# Substitutions in a nanobody against a pyridoxamine 5'-phosphate oxidase family protein

The target was a pyridoxamine 5'-phosphate oxidase family protein from Actinomycetota.

Target sequence: MIDADMRLIVEAAKLTFVATVRPDGSPSLSPKASARVYDDEHIAFMNIASPGTIENLTADPRIEMNTVDIFRRRGYRFTGTAAIHDRESPVYQWLHSWLLDLNGPGYPAHEAVLVHVDRVQPIMSPAYAFGGGDETALVAEWSKKYQAGQSEMEKM

Starting nanobody: QVQLVESGGGVVQPGRSLRLSCAASGFTVNSYLMGWYRQAPGKQRELVASIISRGGLIFYADSVKGRFTISRDNSKNTMYLQMNSLKPEDTAVYYCARHDLVSRYSRRALRYWGQGTQVTVSS

Folding the sequences together gives this model.
Amino acid sequence: MIDADMRLIVEAAKLTFVATVRPDGSPSLSPKASARVYDDEHIAFMNIASPGTIENLTADPRIEMNTVDIFRRRGYRFTGTAAIHDRESPVYQWLHSWLLDLNGPGYPAHEAVLVHVDRVQPIMSPAYAFGGGDETALVAEWSKKYQAGQSEMEKM
Amino acid sequence: QVQLVESGGGVVQPGRSLRLSCAASGFTVNSYLMGWYRQAPGKQRELVASIISRGGLIFYADSVKGRFTISRDNSKNTMYLQMNSLKPEDTAVYYCARHDLVSRYSRRALRYWGQGTQVTVSS
């Protein structure tokens, strides 16, 4: 289900947006910086400071995740069901070890969420249809656009 | 009925090796996330190593990396833990476990445990 390109995009995008259902049926959307491919059918993320996401998934395990590489202007929509893994779970410990390597000791981690992926749909910028699918050109273009935004932040 | 039976524990001197076995029945080890845990007297149970059938992903706790090797034999429906260069701090009851990645009955992932096998490393 999850191939090498999907793995590359999940790693490169840095943020994955997860949609869950609140108890009142309304949509909830939360960004996750910890999303990581566990195996060819599963993606995991850590609950760092989102108790609402855990509450929603406890009531309704349905989840959808958007992962988009902002430079490549493409990504994937992953649809599936979630299970919550506690600190004794190998899923939690695998993800927690990685987070500590990235962020240093003491980084908060409450539960791991493991998503079984049932369906994957590509997300593509319209530029691929109009520009002949030149990914290298898109990366160059959007790198310049984000450099301009970074220069603005540095002035603050 | 899911059953997990550990064997291969014993008393050994530091620096020696042991191989633990976890014989499974009621399910296929290749289809699940399998793990070895240990609990020393007065301490909390800790994950030692795990293996998932798909993708071959293996995890080791830092305290055992390079010394322990987890493996499985699908024809015997058995998981193994090869423990080399044993130290006194490896003394514990060792448990094998099966983890459900998705649960039909609970939003929390379920675990199934064996009865444990004692490993004692002393001079």

Every structure and binding outcome here was computed, not measured.

## Round 1: I52S

Binding with I52S was predicted to improve. In the binder's CDR2, Ile52 had rested against target Tyr38, which the smaller serine only grazed, while binder Arg54 gained a salt bridge to target Asp40. Removing bulk may have let the loop settle more favorably. This variant became the working design.

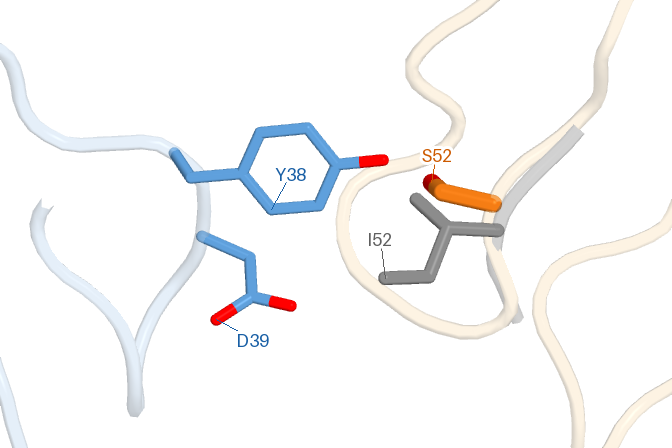
I52S near target Tyr38 and Asp39, with the old side chain gray, the new one orange and target residues blue. Each close-up shows one of several predicted models, with close polar atoms joined by dashes; only those that persist from model to model count as bonds in the text.

## Round 2: F59N, R107A and R111K

After F59N, R107A and R111K, the binder showed a large loss in predicted affinity. Its Phe59 had lain against target Gln93 and Trp94, Arg107 had hydrogen-bonded to the backbone of target Thr58 and Ala59, and Arg111 had paired with target Asp86 and Glu88. No reliable complex emerged, and no single substitution could be blamed.

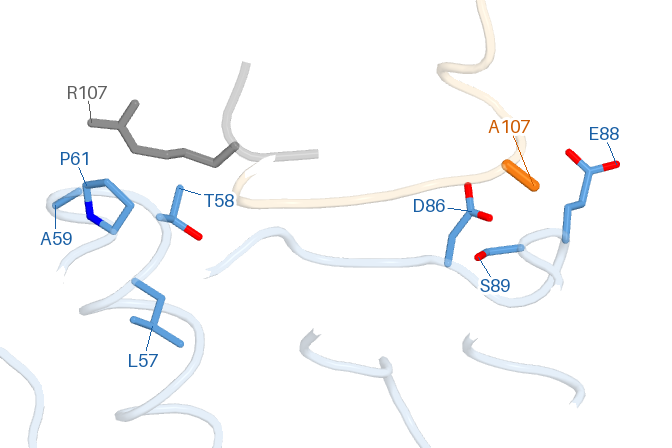
R107A laid onto the earlier pose, near target Thr58, Ala59 and Pro61.

## Round 3: A109W

A109W amounted to a major predicted setback. In CDR3, Ala109 had touched target His85 and shared a main-chain hydrogen bond with target Ile84. The variant could not be placed with confidence, perhaps because such close backbones left no room for tryptophan.

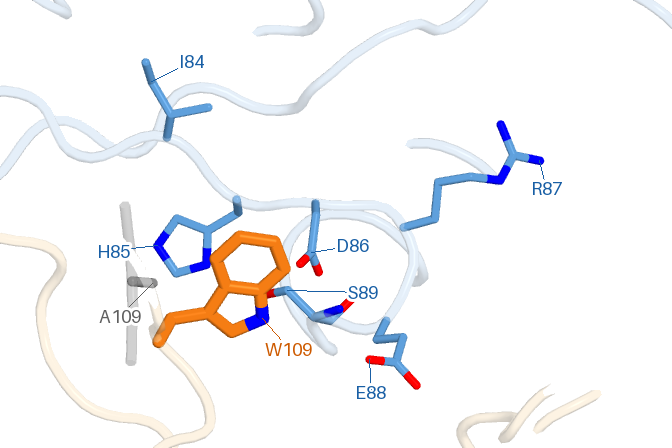
A109W overlaid on the earlier pose, beside target Ile84 and His85.

## Round 4: L33D, R107P and R111K

Compared with the working design, L33D, R107P and R111K were predicted to reduce affinity sharply, leaving the binding mode unresolved. Aspartate put a charge where binder Leu33 had met target Pro90. Proline removed a backbone NH at binder position 107, which had paired with target Ile84, and lysine shortened the reach toward target Asp86 and Glu88. Any of these could have contributed.

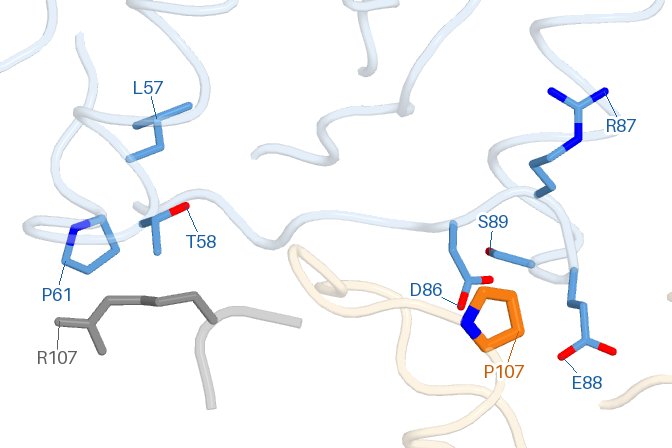
R107P superimposed on the earlier pose, near target Thr58 and Pro61.

## Round 5: L33Y

Modelled binding with L33Y worsened greatly. Leu33, in CDR1, had made a nonpolar contact with the ring of target Pro90. The variant gave no trustworthy structure, but tyrosine may have been too large and rigid for that space.

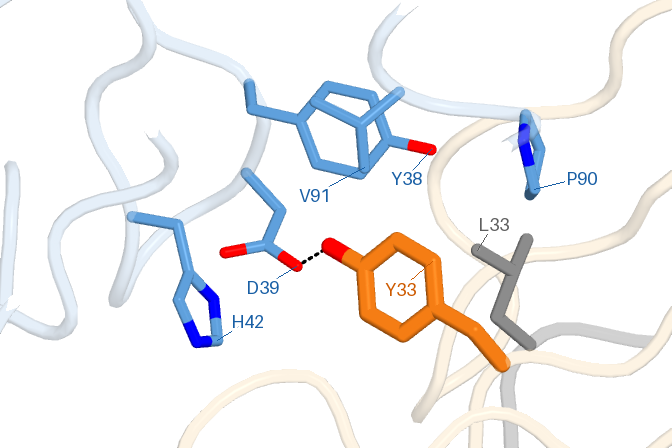
L33Y with target Tyr38, Pro90 and Val91.

## Round 6: L33V

After L33V, expected affinity fell far below that of the working design, and the binder's placement was uncertain. Valine is nonpolar like leucine but shorter, so the contact with target Pro90 seemed to depend on reach and shape as well as hydrophobicity.

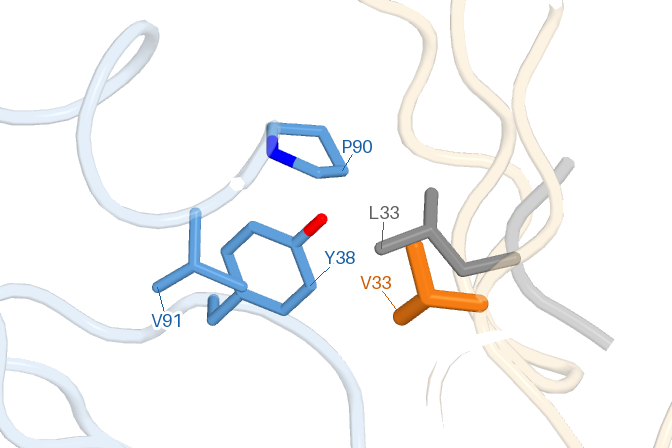
L33V beside target Tyr38, Pro90 and Val91.

## Round 7: L57Y

The prediction for L57Y was a severe setback. The binder's Leu57, in CDR2, had nestled against target Tyr38 and Trp94. No dependable arrangement was found for tyrosine, whose broad ring and hydroxyl may have fitted these aromatic neighbors poorly.

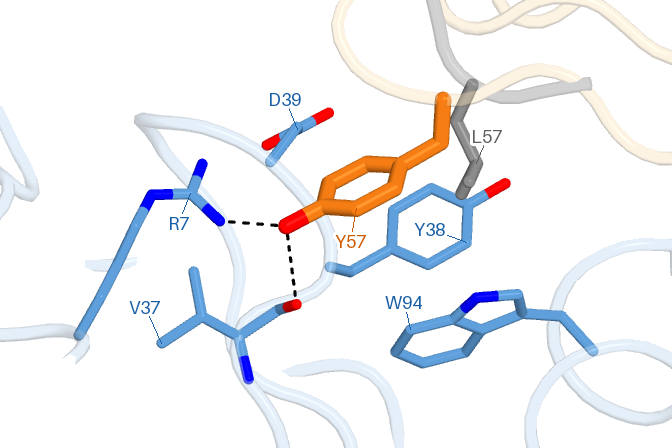
L57Y near target Tyr38, Asp39 and Trp94.

## Round 8: S52P, F59H and L101N

Together, S52P, F59H and L101N were predicted to reduce affinity greatly, with no clear bound structure. Proline constrained the CDR2 backbone near target Tyr38. The other substitutions added polarity where binder Phe59 had met target Gln93 and Trp94, and binder Leu101 had met target Leu114. Their effects could not be separated.

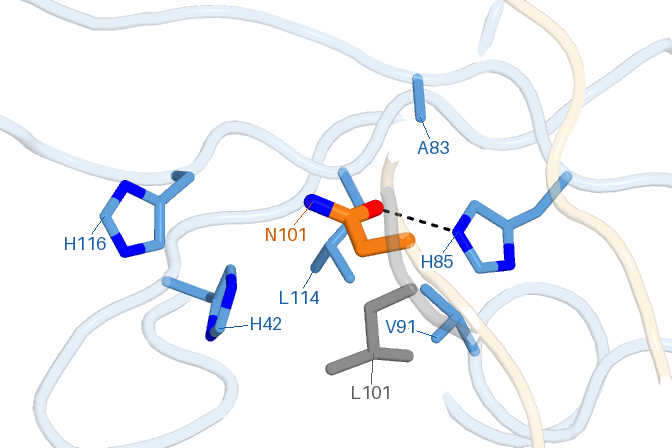
L101N among target His85, Leu114 and His116.

## Round 9: S50I

Binding with S50I was computed to worsen markedly. Ser50, in CDR2, had sat directly against target Pro90. A branched isoleucine may have crowded that contact, although the modelled complex was too uncertain to show it.

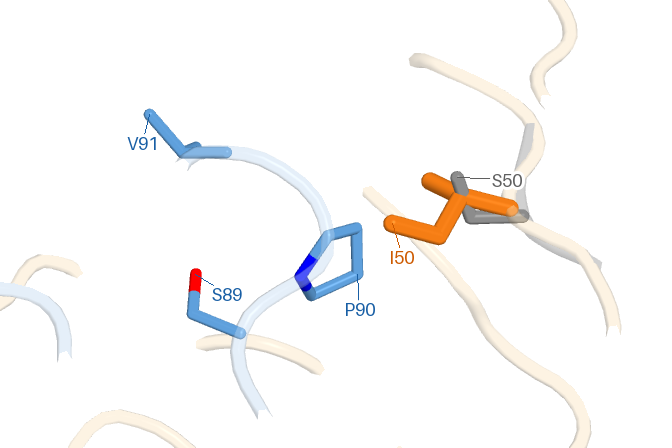
S50I laid onto the earlier pose, by target Ser89, Pro90 and Val91.

## Round 10: R54G, R107P and R111K

After R54G, R107P and R111K, predicted affinity dropped steeply and the binder found no convincing placement. The replaced arginines had engaged target Asp40, the Thr58 region, and Asp86 with Glu88, respectively. R111K had also appeared in rounds 2 and 4, which made it a suspect, but it had not been tested alone.

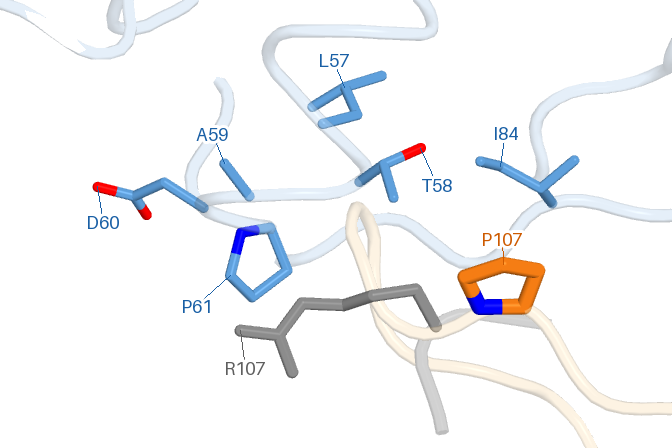
R107P overlaid on the earlier pose, with target Thr58, Pro61 and Ile84.

## Round 11: L57M

L57M came out as a neutral change in predicted binding. The binder's methionine touched target Tyr38 and Trp94 as leucine had, suggesting that a flexible nonpolar chain of similar volume could serve equally well. The working design kept leucine.

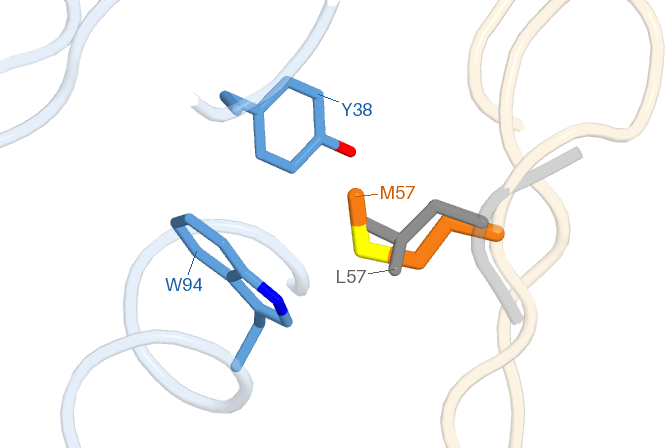
L57M next to target Tyr38 and Trp94.

## Round 12: S50G

Relative to the working design, S50G was predicted to reduce affinity drastically, and it yielded no reliable complex. Glycine removed the binder side chain touching target Pro90 and may have loosened the backbone. With isoleucine also disfavored, the position appeared to need a small side chain.

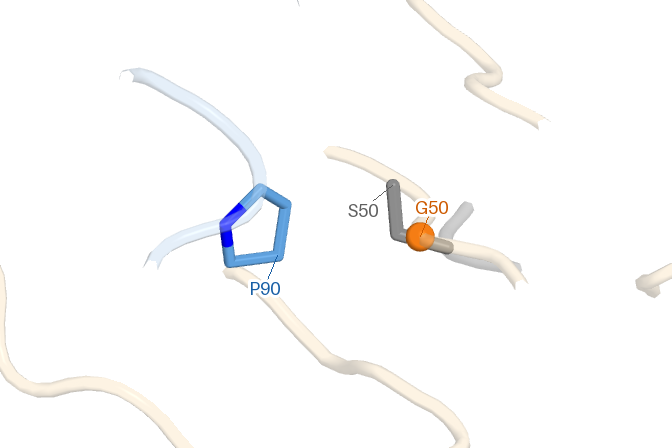
S50G superimposed on the earlier pose, beside target Pro90.

## Round 13: R54N, L57I and R107A

Binding with R54N, L57I and R107A was predicted to improve. Binder Asn54 gave up the salt bridge to target Asp40, while Ile57 kept the contacts with target Tyr38 and Trp94. Binder Ala107 lost arginine's hydrogen bonds to target Thr58 and Ala59 and its contact with Pro61, yet still touched Thr58 and paired with the Ile84 backbone. Binder Phe59 also lost contact with target Trp94.

These losses did not explain the gain, and no substitution could be credited alone. Both arginines were evidently dispensable in this combination, hinting that round 2 had suffered from F59N or R111K. All three substitutions entered the working design.

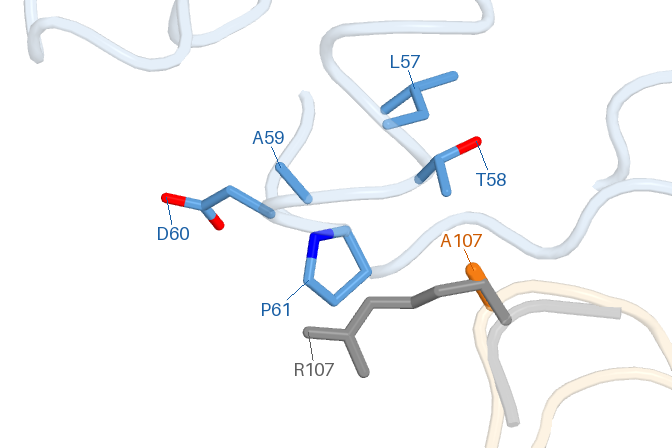
R107A near target Thr58, Ala59 and Pro61.

## Round 14: R111L

After R111L, the binder showed a large loss in computed affinity relative to the new working design. Arg111, in CDR3, had formed salt bridges with target Asp86 and Glu88, whereas leucine made no lasting contact. This acidic loop probably needed a positively charged partner there.

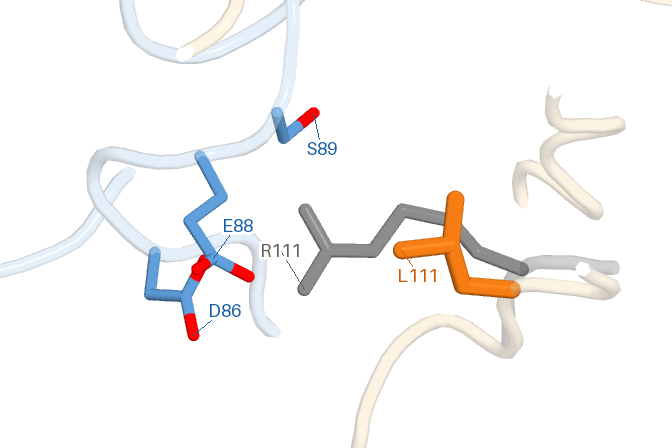
R111L with target Asp86, Glu88 and Ser89.

## Round 15: A109V

The computed verdict on A109V was a large setback. Valine preserved the backbone bond to target Ile84 and the contact with His85, but interactions disappeared elsewhere. Binder Ile57 parted from target Trp94, binder Val102 from target Thr81, and binder Leu101 lost a backbone hydrogen bond to target His85. Alongside A109W, this suggested that even modest added bulk shifted the binder.

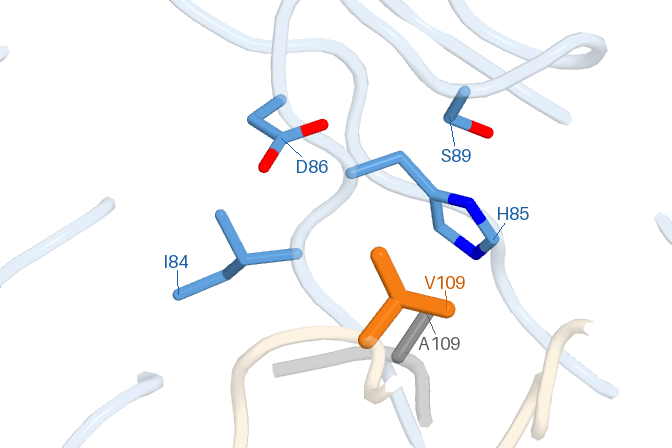
A109V beside target Ile84, His85 and Asp86.

## Round 16: V102T

Compared with the working design, V102T was predicted to preserve affinity. Val102, in CDR3, had touched target Thr81, Ala83 and His116, while the similarly shaped but more polar threonine retained only Ala83. The other contacts apparently mattered little. Valine stayed.

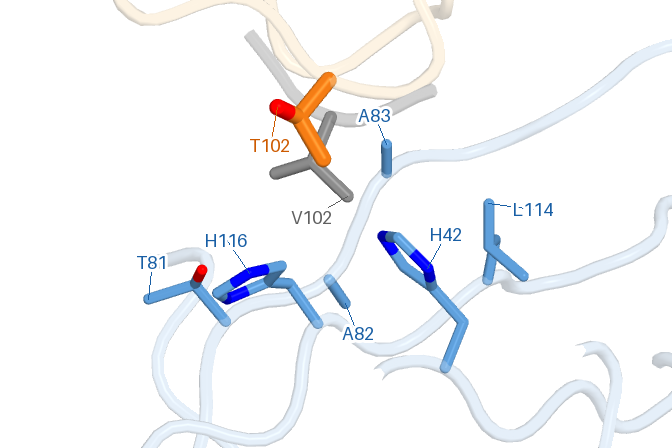
V102T among target Thr81, Ala83 and His116.

## Round 17: L33S

Predicted binding with L33S worsened greatly, and no well-defined complex formed. Small, polar serine presumably could not replace binder Leu33 against target Pro90, in keeping with the close nonpolar fit suggested by tyrosine and valine.

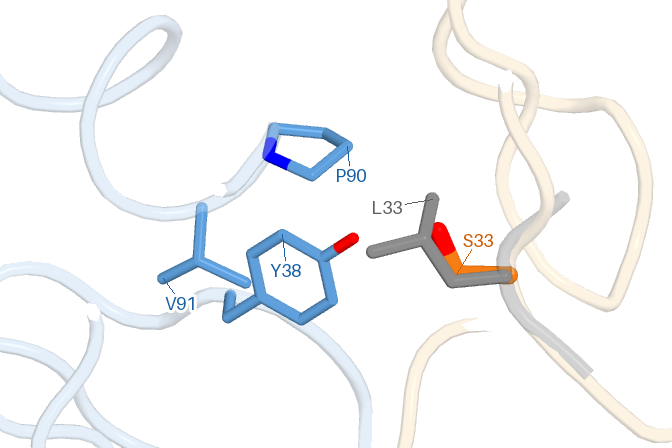
L33S laid onto the earlier pose, near target Tyr38, Pro90 and Val91.

## Round 18: H99W

After H99W, the binder showed a large gain in predicted affinity. His99, in CDR3, had touched only target Pro90, whereas tryptophan spread across Glu88, Ser89 and Pro90. The binder's framework Trp113 also gained contact with target Glu88. The broader ring probably covered this loop more completely, and the substitution was kept.

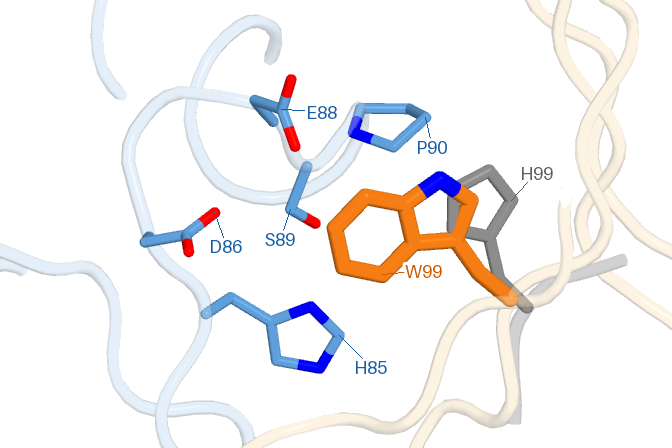
H99W alongside target Glu88, Ser89 and Pro90.

## The resulting design

The best design carried I52S, R54N, L57I, H99W and R107A, and its predicted binding was far better than that of the start.

Final nanobody: QVQLVESGGGVVQPGRSLRLSCAASGFTVNSYLMGWYRQAPGKQRELVASISSNGGIIFYADSVKGRFTISRDNSKNTMYLQMNSLKPEDTAVYYCARWDLVSRYSARALRYWGQGTQVTVSS

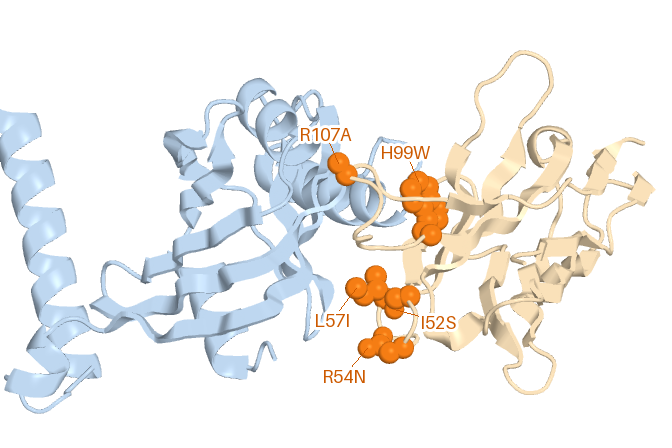
The whole final complex, with the target pale blue, the binder pale orange and side chains that differ from the start as orange spheres.

## What this target wants from a binder

The predictions favored a close fit around the target loop from Asp86 to Pro90. On the binder, that meant a broad aromatic at 99, leucine at 33, a small serine at 50 and arginine at 111 facing the acidic residues. Framework Tyr37, Arg45, Leu47 and Trp113 also met this loop but were never varied.

Along the target strand at Ile84, the predictions favored backbone pairing through binder positions 107 and 109, with alanine sufficient at the first and preferred at the second. Binder Leu101 and Val102 supplied nearby nonpolar contacts, and 102 tolerated threonine. Against target Tyr38 and Trp94, binder position 57 suited a medium-sized, nonaromatic hydrophobic chain, with a small residue nearby at 52.

The binder changes to avoid, by these predictions, were added bulk at 109, tyrosine at 57, loss of the charge at 111, and departures from the size or character of Leu33 and Ser50.